A nanobody against a bacterial NifU domain protein

The target was a bacterial protein annotated as containing the N-terminal domain of NifU, a family associated with iron-sulfur cluster assembly. Its binding site ran from a strand, through a loop, into a helix, with hydrophobic side chains beside a cluster of acidic ones.

Target sequence: MNLEKSKKRIAKRVKMSRQGYPEITIEYFGKAAGCADGVSVKFCLEEGAEIQEQRFSSVIDAREDEAIQSAMVKIIERSEAMSVVQIEGVTAVG

Starting nanobody: QVQLVESGGGLVQTGDSLRLSCAASGRTDNIDLMGWFRQAPGKERELVAAIFASSGRTYYADFAKGRFTISRDNAKNMLYLRMSSLKPEDTAVYYCAAFEYDLFVEPYSQTEYWGQGTQVTVSS

Modelled complex:
């Protein structure tokens, strides 16, 4: 799936998200706010359940990484998540 | 499973152009992204440019924009970096890299393949 189509699908799910479970949380991480070295995708099946986390690394910028964005679309669609929450921006680490 | 061999490095003068080549062999069907990285003495390895295998979309580091062009010849399994308007600060070992993202079915994995590097030296 091309980058722009993947980004649009994810954005639509975030915009159309309701509160509820299962819940997916997306968070980008990087050394600086301008470039995401990676992304965390957390899945929570129901309130109080153990969070399952998948992390992906990017050598460019995870937000512009076609393979990572395509993988996240598949994860979101297969999860049948009720809500998809994206934490704003790139969280600075290390 | 993937082997990368760079060539085309050498000593050039400020303002010159140079083309680096990378021959890829082995199981290249699953490579999602290829790129050029460089490492100057005492510095960390940094991205120069990348190209996506399926879409052909390119990505450049800021210092490379307007001066460097990444390209790929799929029939020959070759990756190229054409560098123009070279400066002394471009002096580094340049590495070819390929990235396999097995992100279809769990467990997900990301595998990196690296060449041995080719030296580029730009004299003033």

Residues are numbered sequentially along each chain, without an antibody numbering scheme. All structures and outcomes here came from computer predictions, and real binding may differ. Each round made swaps in the nanobody and was compared with the parent sequence, the best design up to then.

The first round, R57->F/L103->P/F104->S, gave a much poorer predicted binder. In the parent, R57 of CDR2 lay against target L3 and hydrogen-bonded to the backbone of target E64. In CDR3, L103 met target F56 and A71, while F104 met target K74 and R78. The variant could not be placed reliably, perhaps because both loops were disturbed at once.

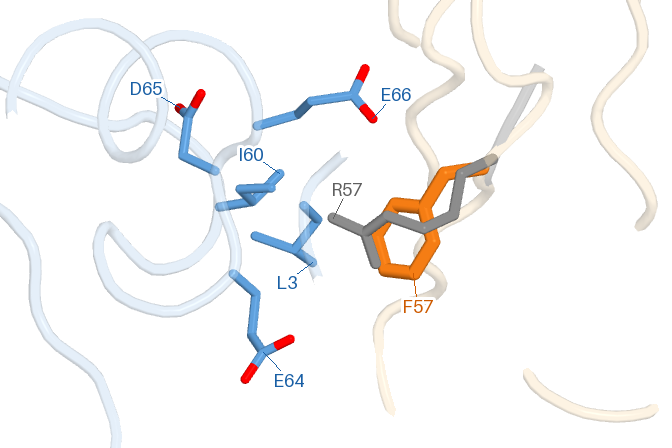
R57->F laid onto the earlier design's pose near target L3 and E64, with the old side chain gray, the new one orange and target residues blue. Here and below, any dashes link polar atoms that lie close in one sampled model; only those that persist from model to model count as bonds in the text.

Y108->F, alone in round two, made a poorer predicted binder. The CDR3 ring still touched target Q54 and F56 but lost I75, and the nanobody's F104 lost its backbone hydrogen bond to target R78. Removing the hydroxyl apparently loosened this edge of the interface.

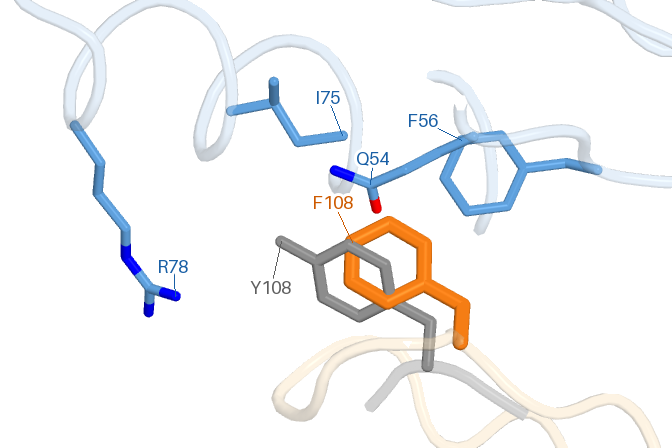
Y108->F with target Q54, F56, I75 and R78.

Round three, D32->N/D102->N, produced a better predicted binder and a new parent sequence. Neither position, in CDR1 and CDR3 respectively, held a steady contact before or after. Elsewhere, the nanobody's L103 gained target A67 and its Y101 lost a hydrogen bond to target D65. Shedding two negative charges may have suited the acidic site, though the contacts did not establish this.

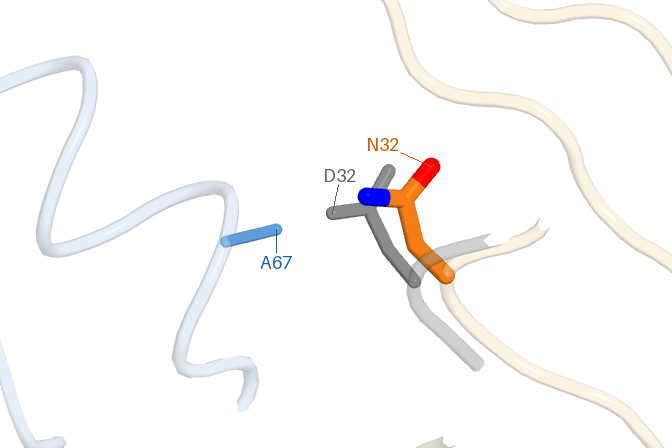
D32->N with target A67.

With V105->G/Y108->F/Q110->R, all in CDR3, round four yielded a better predicted binder, which became the parent. R110 kept glutamine's hydrogen bond to the backbone of target S57, added one to its side chain, and exchanged packing against target F56 and S57 for V59. F108 now lay against target F56 and S57, and position 105 lost a faint contact with target R78. The nanobody's Y101 regained its bond to target D65, although the bond from F104 to target R78 went. A swap that had hurt alone was thus tolerated in company, possibly because the loop settled differently.

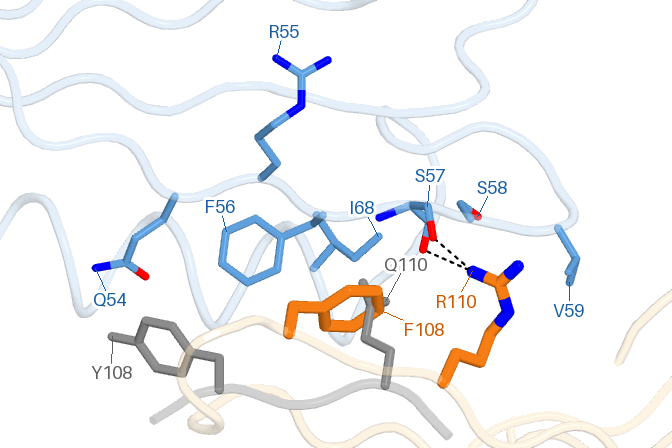
Q110->R and Y108->F with target F56, S57 and V59.

Round five tried F52->S/F99->W/Y101->H, a much poorer predicted binder with no dependable placement. F52 in CDR2 had covered target I60, D65 and E66. In CDR3, F99 had rested on target V59, and Y101 had touched target A67 and bonded to D65. Resizing three contacting aromatics together probably spoiled the fit.

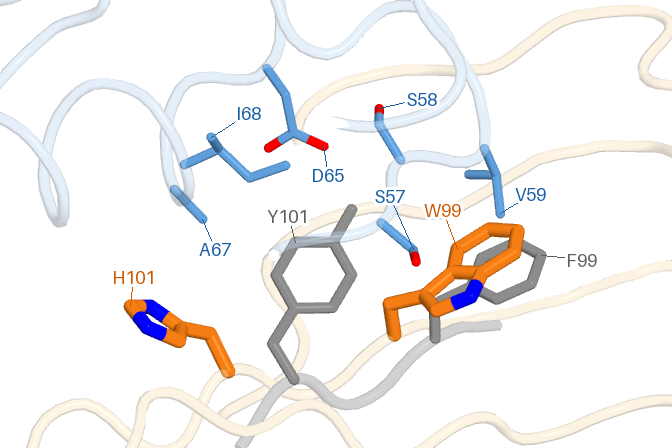
Y101->H and F99->W with target V59, D65 and A67.

N32->H/S54->G/E106->R, in round six, was about as good a predicted binder as the parent, which was retained. H32 only grazed target A67, position 54 in CDR2 lost a light touch on target E66, and position 106 in CDR3 made no steady contact with either side chain. Little was gained or given up.

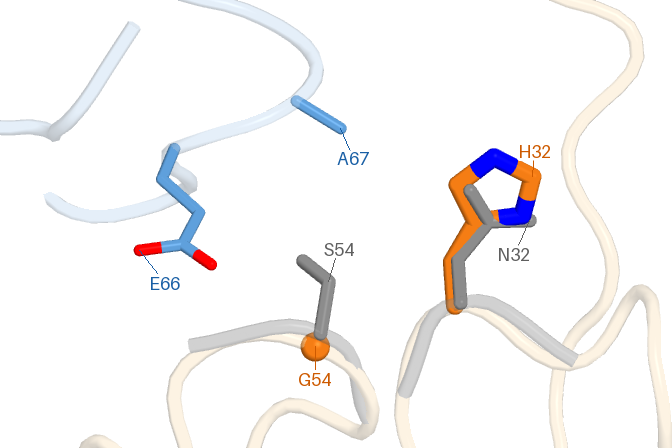
N32->H and S54->G with target E66 and A67.

Round seven brought T58->P/F104->D/E106->R, and this better predicted binder took over as parent. This time R106 reached target Q54, lying against it and forming a hydrogen bond, as arginine's long, donor-rich side chain allows. Position 104 gave up only a faint contact with target K74, and position 58 in CDR2 stayed out of contact. The nanobody's S54 gained a hydrogen bond to target E66, while R110 left target V59. Since R106 had found no partner in round six, its contribution probably depended on the accompanying swaps.

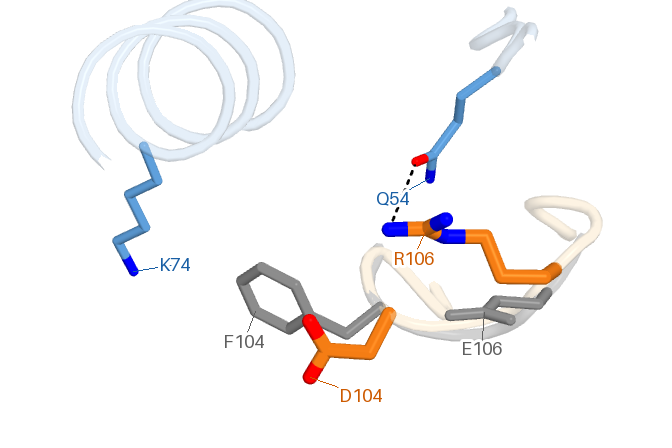
F104->D and E106->R with target Q54 and K74.

In round eight, F52->Y/Y59->I in CDR2 was a much poorer predicted binder, and its position on the target was uncertain. The parent's Y59 had spanned target I60, D61 and E64, a stretch the shorter, branched isoleucine might not cover. The added hydroxyl at 52 may also have crowded target I60, D65 or E66.

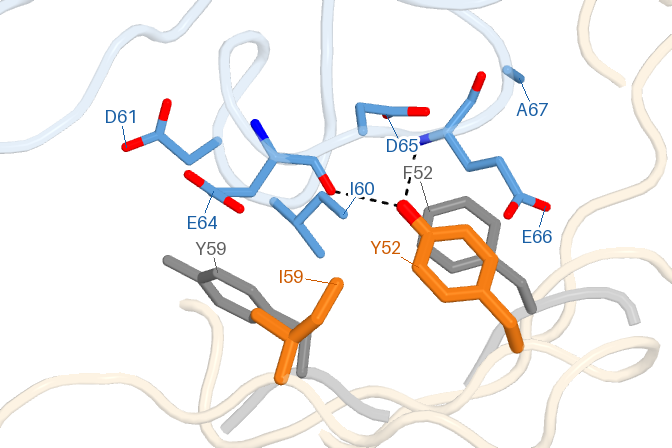
F52->Y and Y59->I with target I60, D61 and E64 to E66.

The single swap F52->M in round nine made a better predicted binder and was carried forward. Methionine kept target D65 and E66 but released I60, which the nanobody's L33 picked up. Its N32 also gained target A67, and its Y101 gained target I68. A slimmer, flexible side chain seemingly let the neighbors settle closer.

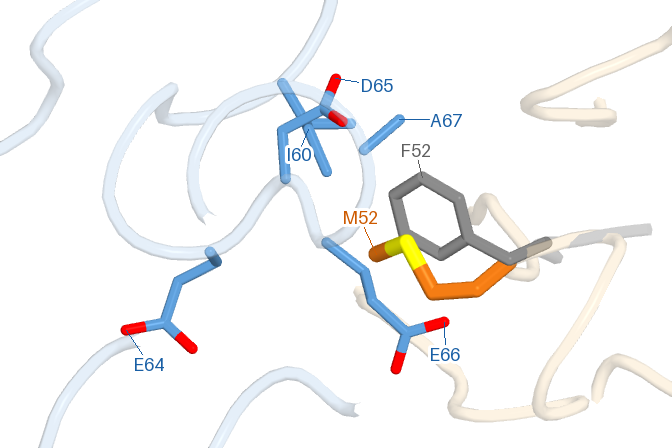
F52->M with target I60, D65 and E66.

Round ten, M52->Y/F108->M, resulted in a much poorer predicted binder. Y52 hydrogen-bonded to the backbone of target E66 but lost D65, and M108 kept target F56 without S57. The nanobody's N32, L33 and S54 lost their contacts, and its R106 came near the like charge of target R78. A new salt bridge from framework E44 to target K31 did not compensate. The ring at 52 may have undone the closer fit, though the swap at 108 could share the blame.

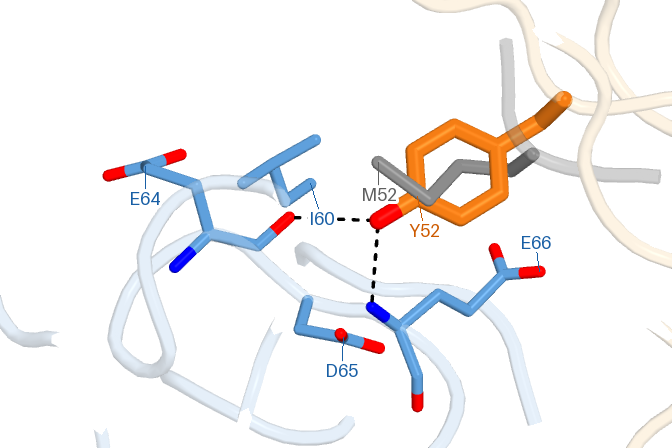
M52->Y with target I60, D65 and E66.

Y59->R/Y101->S/R110->Y left round eleven with a much poorer predicted binder that could not be positioned with confidence. It removed the tyrosine covering target I60, D61 and E64, the tyrosine bonded to target D65, and the arginine bonded to target S57. Any appeal of a new positive charge near the acidic loop was presumably outweighed.

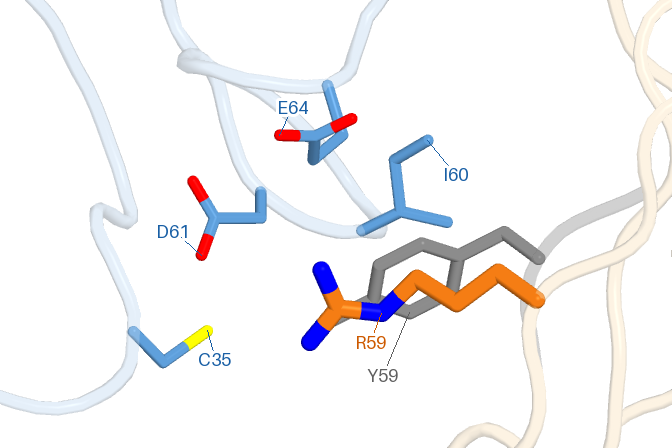
Y59->R with target I60, D61 and E64.

In round twelve, S55->D in CDR2 was a poorer predicted binder. Serine had hydrogen-bonded to target E66, whereas aspartate merely brushed target N2. The nanobody's M52 also lost target D65, and R110 shifted from target S58 to V59. The likely cause was replacing a hydrogen-bond donor with a carboxylate that would repel the glutamate.

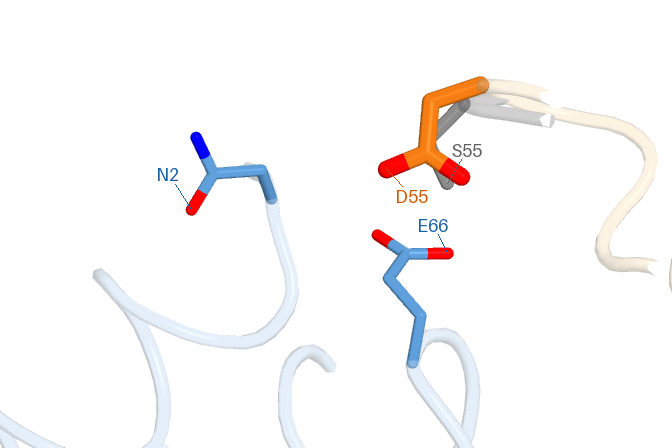
S55->D with target N2 and E66.

A much poorer predicted binder came from F99->Q/R110->S/E112->I, the CDR3 swaps of round thirteen. Q99 still touched target V59 and added hydrogen bonds to the backbone of target S57 and V59, while I112 firmed up a marginal contact with that valine. But S110 lost all of arginine's contacts, and F108 lost target S57. The new contacts apparently could not replace the long arginine and the aromatic ring.

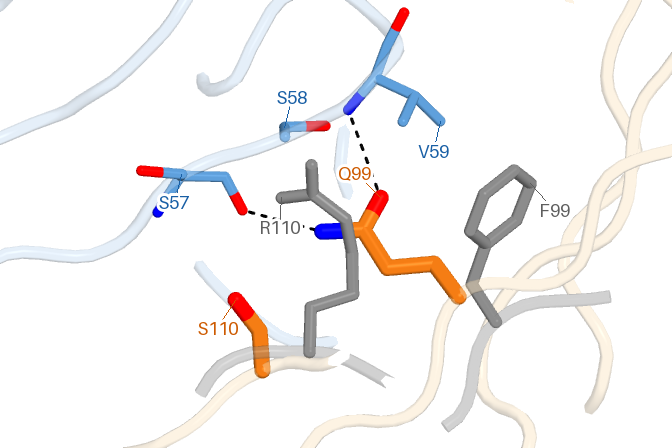
F99->Q and R110->S with target S57, S58 and V59.

Round fourteen's L33->N/R57->G was a much poorer predicted binder, lacking a trustworthy pose. L33 in CDR1 had made a hydrophobic contact with target I60, for which asparagine is ill suited. The parent's R57 had touched target L3 and formed salt bridges with target E4 and E64, despite the nearby positive charge of K7. Glycine could supply none of that, and either loss might have mattered.

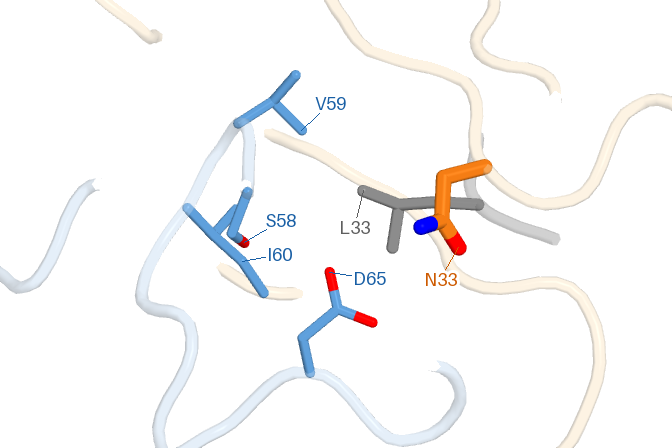
L33->N with target V59, I60 and D65.

Round fifteen combined N32->D/L103->A/F108->M into a much poorer predicted binder. D32 still touched target A67, but A103 lost leucine's contacts with target F56, A67 and A71, and M108 moved from target F56 and S57 to R55. The nanobody's S54 and R106 lost contacts too. Uncovering target F56 was a plausible cause, perhaps compounded by the restored negative charge.

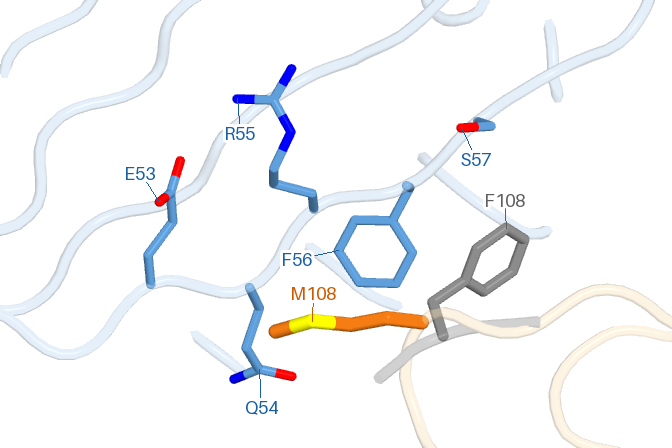
F108->M with target R55, F56 and S57.

M52->W/A53->P/R106->D, in round sixteen, was a much poorer predicted binder for which no convincing complex emerged. Tryptophan added bulk where methionine had met target D65 and E66, proline may have strained CDR2 at a position with no steady contact, and aspartate replaced the arginine resting on target Q54. Their effects could not be separated.

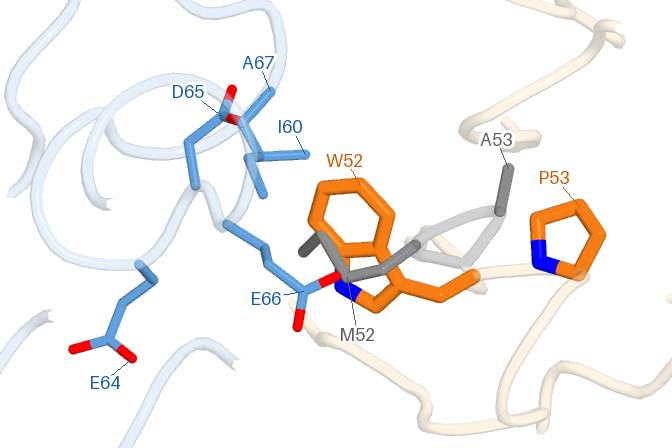
M52->W and A53->P with target I60, D65 and E66.

The best design overall was therefore that of round nine, a much better predicted binder than the start, with a confidently modelled interface. It carried D32->N/F52->M/T58->P/D102->N/F104->D/V105->G/E106->R/Y108->F/Q110->R.

Final nanobody: QVQLVESGGGLVQTGDSLRLSCAASGRTDNINLMGWFRQAPGKERELVAAIMASSGRPYYADFAKGRFTISRDNAKNMLYLRMSSLKPEDTAVYYCAAFEYNLDGRPFSRTEYWGQGTQVTVSS

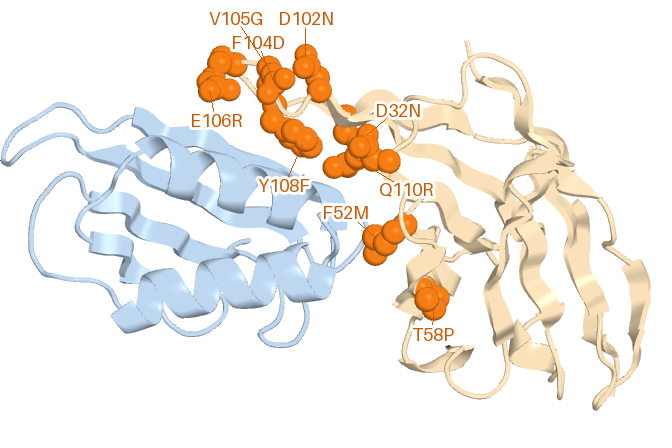
The whole final complex, with the target pale blue, the nanobody pale orange and side chains that differ from the start as orange spheres.

Taken together, the predictions favored hydrophobic cover for the target's exposed nonpolar residues: nanobody F37 and F99 on target V59, nanobody L33, L47 and Y59 on target I60, and nanobody L103 and F108 on target F56. For the acidic residues they favored donors and positive charge, with nanobody S54 and S55 facing target E66, Y101 facing target D65, and R57 bridging target E4 and E64. Along the strand they favored long arginines, at nanobody position 110 for target S57 and, less certainly, at 106 for target Q54.

The clearest preferences, each shown by a single swap, were methionine over phenylalanine at nanobody position 52 and serine over aspartate at 55. On the weaker evidence of combined swaps, the predictions also argued against larger rings at 52, methionine at 108, and shortening the nanobody's R57, Y59, Y101, L103 or R110.